The starting design is a 75-residue minibinder that lays its first two helices against a DUF1617 domain-containing protein from Actinomycetes. Every structure and binding effect described here is computed, and however reasonable it looks, none has been measured.

The target: MRFLLPPRHLQPTLELLEAMPLAASASRARTKLVHLLKAAYARFAEDEYDLVVHYATCHDDGTPVVDSHGMFTLKDPDTAAEFHSHHDTLLNTRVEVAGATYEQHACDILDFLKSSTMELSGCQAEAYDALYDAITETVAGGQQHP

The starting binder: NKSKKAKKALKELQKLLRAMKRKSYPKLSKKRRKFYFALLRFLAKEFLKDDEELYEEFIEEVDEDEEEEEEEEEQ

Computed backbone of the complex, before any changes:
């Protein structure tokens, strides 16, 4: 299974899924999706760290220097706008959620999303919509088979 | 208005801080989480610079969350 999700929706989607009361079979589908989402978040976290390493003052081993106030500094203070621009781009670039799973997985996810009676607002409502649309496109695309 | 802009920025920073909470997603290494807390402080210095009260509130929130994680890891 493979779909794209904005990084800002990864955490609210995980929280939403973990709070969703589901029958055992639907809960199994949720658990496999949660694993894929956690892997996608870990990859995003690495990309963020790599961005910091590129701009920050680092030790000889390549890790960022963190001062007594818990802060890193830029190698070149004049690159602050460039750093923030790249970070904003990273936050606004969809991440791939993908992994080997069973054939009906996307359909099972869509089914339990449609059946949910959770009342949602704010960030969780936005994340639900993003997930719903992404899974619907995945099912409609038929790309899950060969 | 600067105050409304700073409140919006605080909301975004708090979403990023929540993304680091241990309970909800894969554990980053202790070293990586420390640098993520440093990233949040760095971002707050830029995006909350116009509202010292919101800046100090957010920094305190980051310090508390980092302190809690260090205590849990020692157990």
């Amino acid at each position: 299974m493979r779909f794209l999700l904005p990084p800002r929706h990864l955490q609210p989607t995980l929280e939403l899924l973990e709070a969703m009361p589901l029958a055992a079979s639907a809960s199994r589908a949720r658990t496999k999706l949660v694993h894929l989402l956690k892997a996608a978040y870990a990859r995003f976290a690495e990309d963020e760290y790599d961005l910091v390493v590129h701009y920050a003052t680092c030790h000889d081993d390549g890790t960022p220097v963190v001062d007594s106030h818990g802060m890193f500094t830029l190698k070149d203070p004049d690159t602050a706008a460039e750093f923030h621009s790249h970070h904003d781009t990273l936050l606004n670039t969809r991440v791939e959620v993908a992994g080997a799973t069973y054939e009906q997985h996307a359909c099972d996810i869509l089914d339990f999303l449609k059946s949910s009676t959770m009342e949602l607002s704010g960030c969780q409502a936005e994340a639900y919509d993003a997930l719903y649309d992404a899974i619907t496109e995945t099912v409609a695309g038929g790309q899950q088979h060969p | 208005n600067k105050s409304k802009k700073a409140k919006k920025a605080l909301k975004e920073l708090q979403k990023l801080l929540r993304a680091m909470k241990r309970k909800s997603y894969p554990k980053l290494s202790k070293k990586r989480r420390k640098f993520y807390f440093a990233l949040l402080r760095f971002l707050a210095k830029e995006f909350l610079k116009d509202d010292e009260e919101l800046y100090e509130e957010f920094i305190e929130e980051v310090d508390e969350d980092e302190e809690e994680e260090e205590e849990e890891e020692e157990q």

On the binder's first helix, Arg18 forms a salt bridge with target Glu15, and Ala19 rests against target Gln11 and Tyr41. From the second helix, Phe35 meets target Tyr49 and Pro64, Ala38 and Arg41 face a target loop, and Leu39 and Phe42 reach target Phe72 and Phe83.

## Position 16

What does Leu16Arg do on the first helix? The swap is predicted to be helpful, and this candidate becomes the current lead. Leucine only grazes target Leu91, whereas the longer, positively charged arginine forms a salt bridge with target Glu48, a likely source of the gain. Elsewhere, binder Lys31 pairs with target Asp61, while binder Leu39 and Phe47 lose touch with target Phe83 and His84, respectively.

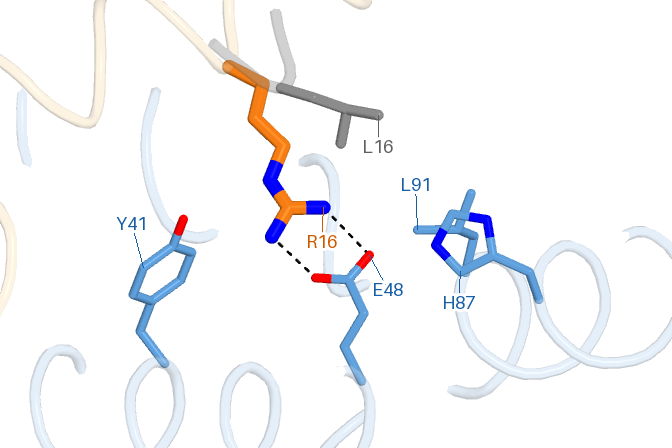
Leu16Arg, with the old side chain in gray, the new one in orange, and target Tyr41, Glu48, His87 and Leu91 in blue. These views use one predicted model apiece and draw its polar contacts as dashes; only those that persist from model to model count as bonds in the text.

## Positions 22 and 24

How does the end of that helix take Arg22Phe/Ser24Asn? The pair is predicted to be neutral, so the current lead stays. Phenylalanine gives up a salt bridge with target Glu15 but lies along target Gln11, Leu14, Glu15 and Glu18. Asparagine hydrogen-bonds to target Glu18 where serine bonded to Gln11. Gains and losses appear to cancel.

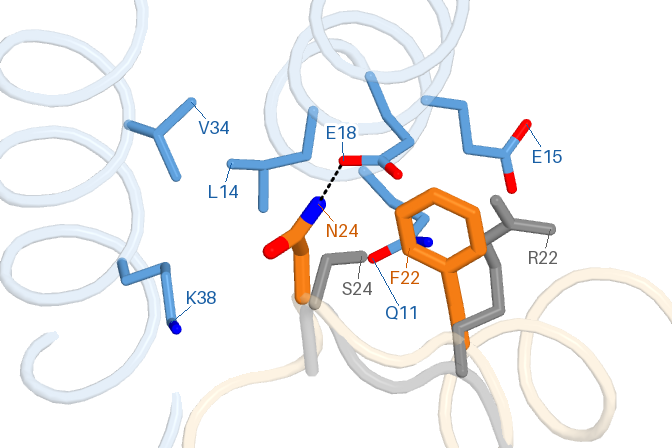
Arg22Phe/Ser24Asn beside target Gln11, Leu14, Glu15 and Glu18.

## Position 39

Does exchanging isomers matter, as in Leu39Ile on the second helix? It is predicted to be strongly deleterious. Both side chains touch target Glu48, but isoleucine meets target Val52 in place of Phe72. Branching nearer the backbone may keep it from reaching that ring, so equally hydrophobic residues need not be interchangeable.

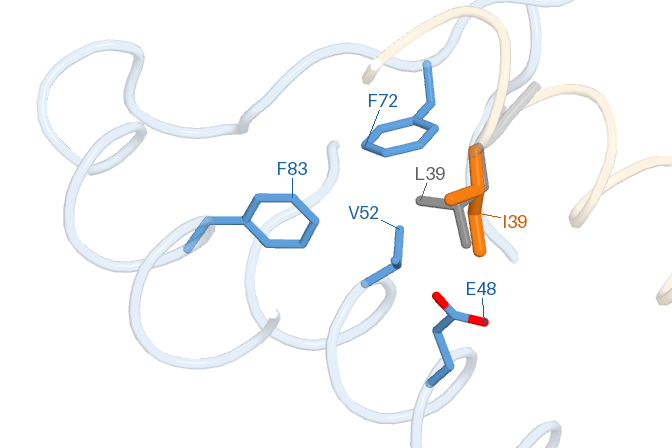
Leu39Ile among target Glu48, Val52, Phe72 and Phe83.

## Position 42

And Phe42Ile, a turn farther along? This swap is predicted to be very harmful. The binder's phenylalanine nestles among target Phe72, Leu74, Phe83 and His84, while isoleucine reaches only Met71 and Phe72. The smaller side chain probably cannot span this largely aromatic pocket.

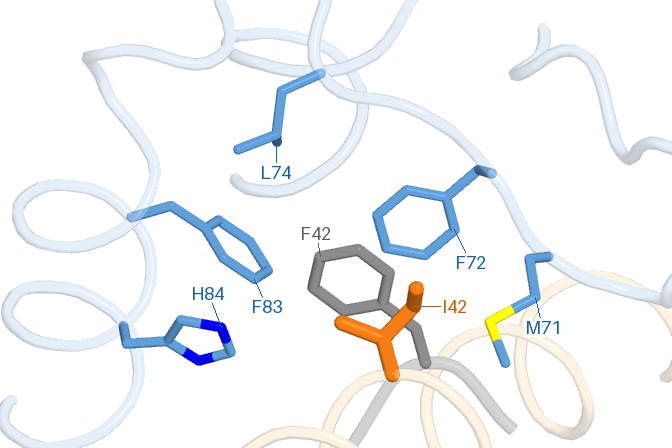
Phe42Ile with target Met71, Phe72, Leu74, Phe83 and His84.

## Positions 16 and 32

What follows when Arg16His/Arg32Phe replaces an arginine on each contacting helix? The combination is predicted to be strongly deleterious. Histidine loses the salt bridge with target Glu48 and finds no lasting partner. Phenylalanine keeps target Tyr49 and adds Ala45, but cannot pair with target Glu46. Losing positive charge against this acidic stretch is a plausible cause, though neither swap is tested alone.

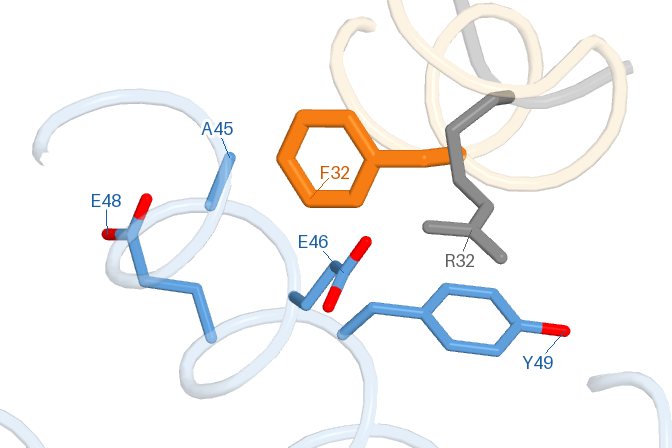
Arg32Phe facing target Ala45, Glu46, Glu48 and Tyr49.

## Positions 32 and 41

How does Arg32Asn/Arg41Leu fare on the second helix? It is predicted to be very harmful. In the current lead, Arg32 pairs with target Glu46, and Arg41 hydrogen-bonds to the backbone of target Gly70 while lying against Met71. Asparagine lacks the charge and leucine the side-chain donors for these bonds. The candidate cannot be placed reliably on the target, so its own contacts are unknown.

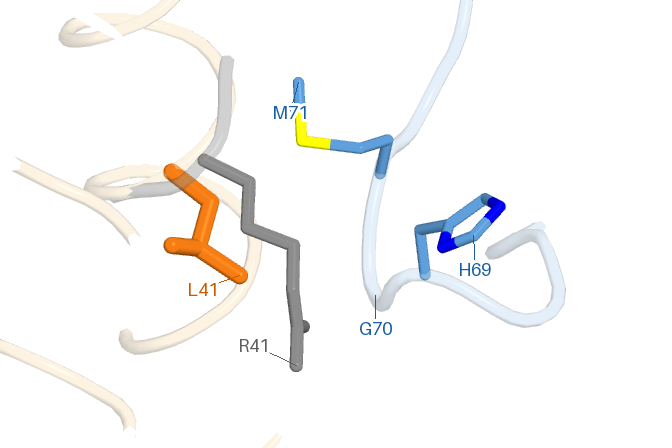
Arg41Leu near target His69, Gly70 and Met71.

## Positions 38 and 41

What about Ala38Phe/Arg41His, both facing the target loop? Together they are predicted to be strongly deleterious. Binder Ala38 sits against target Val66, where a ring may be too bulky, and histidine may be too short to keep arginine's bond to target Gly70. Both ideas are tentative, since no trustworthy arrangement of the complex emerges.

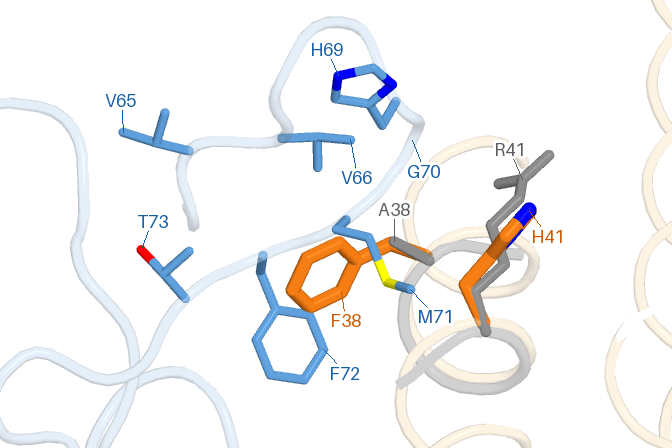
Ala38Phe/Arg41His laid onto the earlier design's pose, with target Val66, Gly70, Met71 and Phe72.

## Positions 24 and 55

Where does Ser24Asp/Tyr55Ile take the design? The change is predicted to be very harmful. Serine's hydrogen bond to target Gln11 and contact with Leu14 give way to a salt bridge with target Lys38, but aspartate also lies near target Glu18, and repulsion may outweigh that gain. On the binder's third helix, isoleucine loses tyrosine's glancing contact with target Met71. Each swap's share is unresolved.

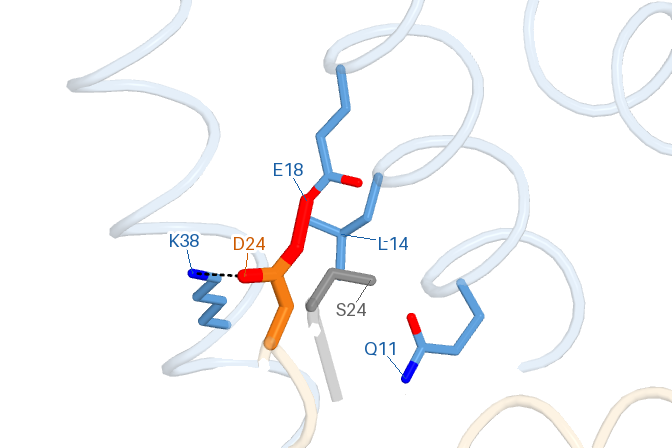
Ser24Asp with target Gln11, Leu14, Glu18 and Lys38.

## Positions 19 and 38

What happens when two alanines grow, in Ala19Leu/Ala38Lys? Enlarging them this way is predicted to be strongly deleterious. In the current lead they touch target Gln11 and Val66, respectively, while this candidate's position is too uncertain to read contacts from. Crowding would fit both larger residues tried at binder position 38, although each comes with another swap.

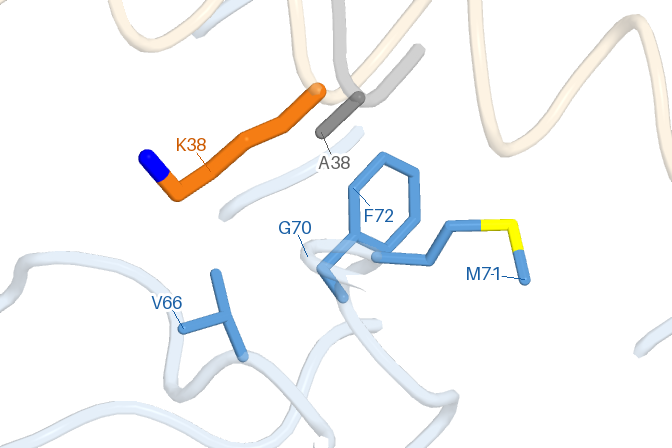
Ala38Lys beside target Val66, Gly70, Met71 and Phe72.

## Positions 15 and 23

What comes of Lys15Gln/Lys23Phe on the first helix? This pair is predicted to be beneficial and joins the current lead. Lys23 has no stable partner, but phenylalanine settles against target Leu14 and Lys38, whose hydrocarbon portions suit a ring. Binder position 15 shifts from target Cys123 to Pro12. The new packing may outweigh the loss of binder Arg22's salt bridge to target Glu15 and binder Ser24's hydrogen bond to target Gln11, but the credit belongs to the pair.

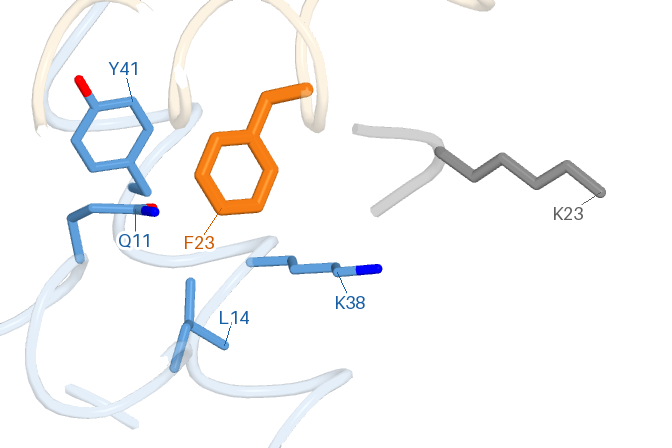
Lys23Phe, with the old binder laid onto the new pose, near target Gln11, Leu14, Lys38 and Tyr41.

## Positions 15 and 73

How does the design respond to Gln15Gly/Glu73Asp? The swaps are predicted to be helpful, and both are carried forward. Glycine trades glutamine's contact with target Pro12 for a backbone hydrogen bond to target Gln11, and binder Glu12 now touches target Cys123. Glycine usually costs helix stability, but here it may allow a closer approach. Position 73, on the third helix, holds no lasting contact either way, though a contribution cannot be excluded.

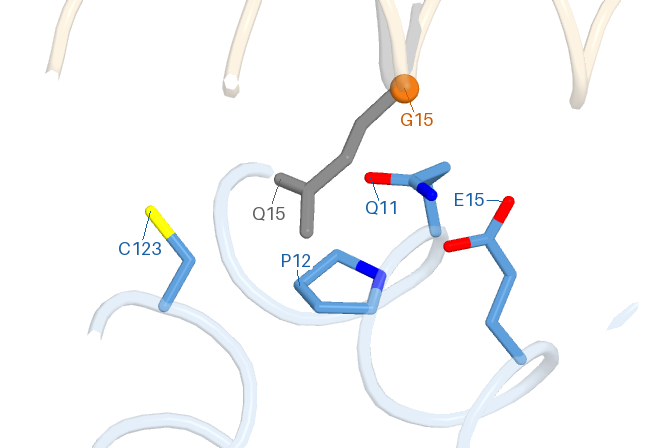
Gln15Gly with target Gln11, Pro12, Glu15 and Cys123.

## Positions 31 and 43

What does Lys31Gln/Leu43Trp do on the second helix? It is predicted to be very harmful. Glutamine keeps the hydrogen bond to target Thr63 but loses the salt bridge with Asp61. Tryptophan adds target Phe83 and His84 to leucine's contact with His87. Meanwhile, binder Lys8 and Glu12 lose salt bridges with target Glu126 and Arg8. The lost charge, or a shift forced by the large ring, could be responsible.

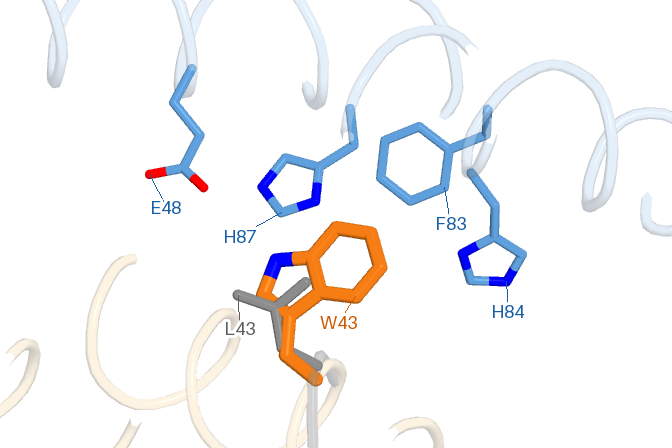
Leu43Trp among target Glu48, Phe83, His84 and His87.

## Position 26

Does Pro26Glu, in the loop between the contacting helices, make a difference? It is predicted to be harmless, with no real gain, and is not kept. Neither residue steadily engages the target, which probably explains the tolerance. Binder Arg22 regains its salt bridge with target Glu15 to no evident effect.

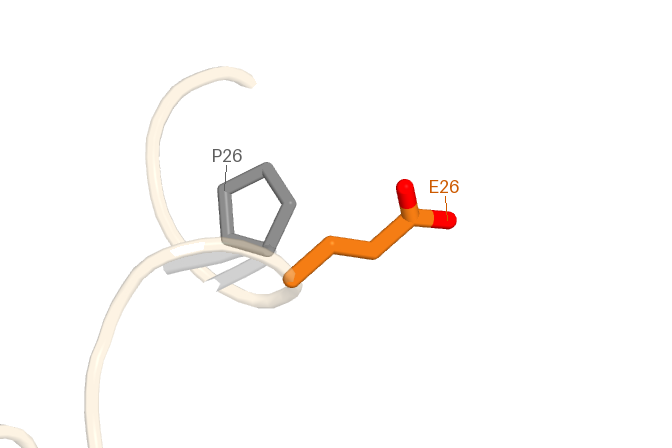
Pro26Glu, with no target residue close enough to draw.

## Positions 27 and 42

What should we expect from Lys27Ala/Phe42Tyr? The pair is predicted to be deleterious. Loop position 27 has no regular partner before or after. Tyrosine keeps target Phe72, Phe83 and His84 and hydrogen-bonds to the last, but loses Leu74. Binder Glu12 also lets go of target Arg8 and Cys123, and binder Gly15 loses its bond to target Gln11. Accommodating the hydroxyl may nudge the whole binder.

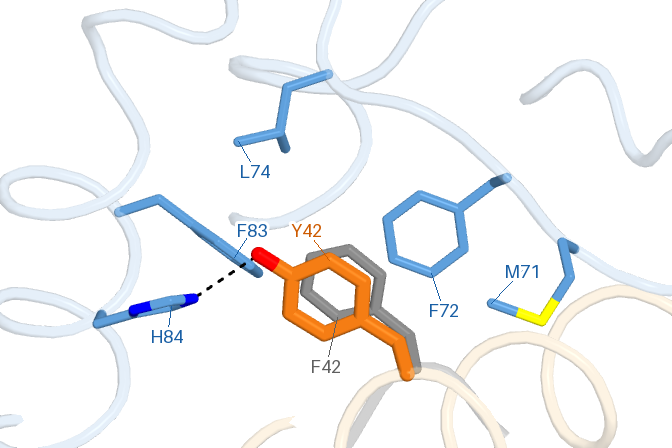
Phe42Tyr with target Phe72, Leu74, Phe83 and His84.

## Positions 20 and 27

And if the same loop swap comes as Met20Leu/Lys27Ala? This combination is predicted to be neutral, leaving the current lead in place. Neither position makes a lasting target contact, before or after. Since Lys27Ala is tolerated here, tyrosine becomes the likelier cause of the previous setback.

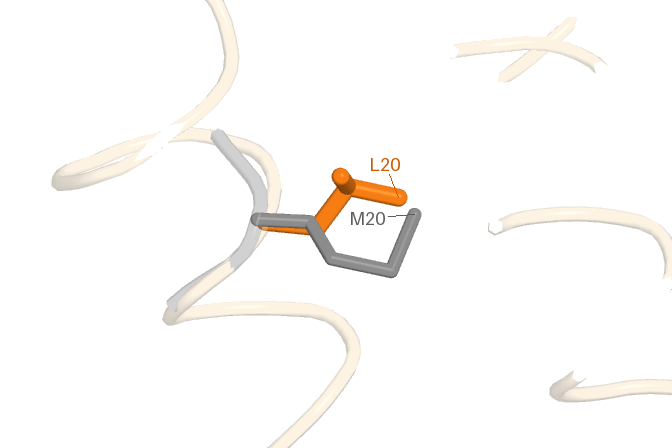
Met20Leu, with no target residue near enough to be shown.

## Positions 36 and 42

How does Tyr36Gln/Phe42Tyr play out on the second helix? It is predicted to be harmful. Binder Tyr36 leans on target Ala45 and hydrogen-bonds to its backbone, and glutamine does neither. Binder Tyr42 again gains a bond to target His84 and loses Leu74. Either swap could contribute, but the repeat suggests that this pocket prefers a plain phenyl ring.

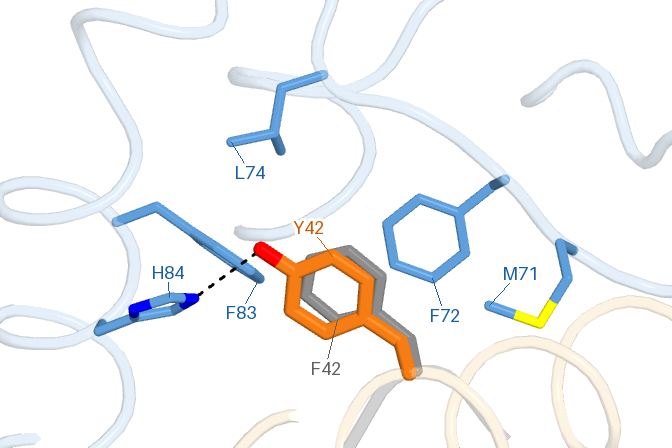
Phe42Tyr beside target Met71, Phe72, Leu74, Phe83 and His84.

## What the target wants

The best design overall is the candidate produced by Gln15Gly/Glu73Asp. It differs from the start by Lys15Gly/Leu16Arg/Lys23Phe/Glu73Asp and is predicted to be far better, with a confidently modelled interface.

Its sequence: NKSKKAKKALKELQGRLRAMKRFSYPKLSKKRRKFYFALLRFLAKEFLKDDEELYEEFIEEVDEDEEEEEEEDEQ

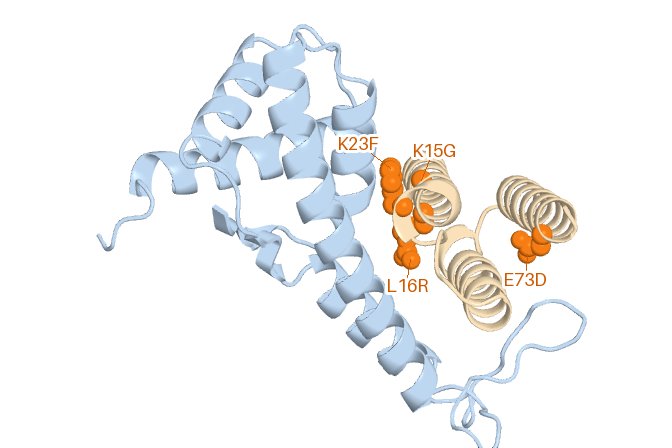
The final complex, with the target in pale blue, the binder in pale orange, and side chains that differ from the start as orange spheres.

On the binder's second helix, the predictions favor a closely fitted hydrophobic core: leucine at 39 against target Phe72, and phenylalanine at 42 among target Phe72, Leu74, Phe83 and His84. On the first helix they favor arginine at 16, opposite target Glu48. These preferences rest on single swaps.

Paired swaps suggest, less firmly, keeping binder Lys31 and Arg32 opposite target Asp61 and Glu46, and binder Tyr36 and Arg41 for hydrogen bonds to the target backbone. They also point to small residues at binder positions 15, 19 and 38, and an aromatic ring at 23.

The predictions argue against isoleucine at binder positions 39 and 42, and probably against tyrosine at 42, tryptophan at 43 and an acid at 24 beside target Glu18. Binder positions 20, 26 and 27 tolerate the swaps tried but offer no predicted gain.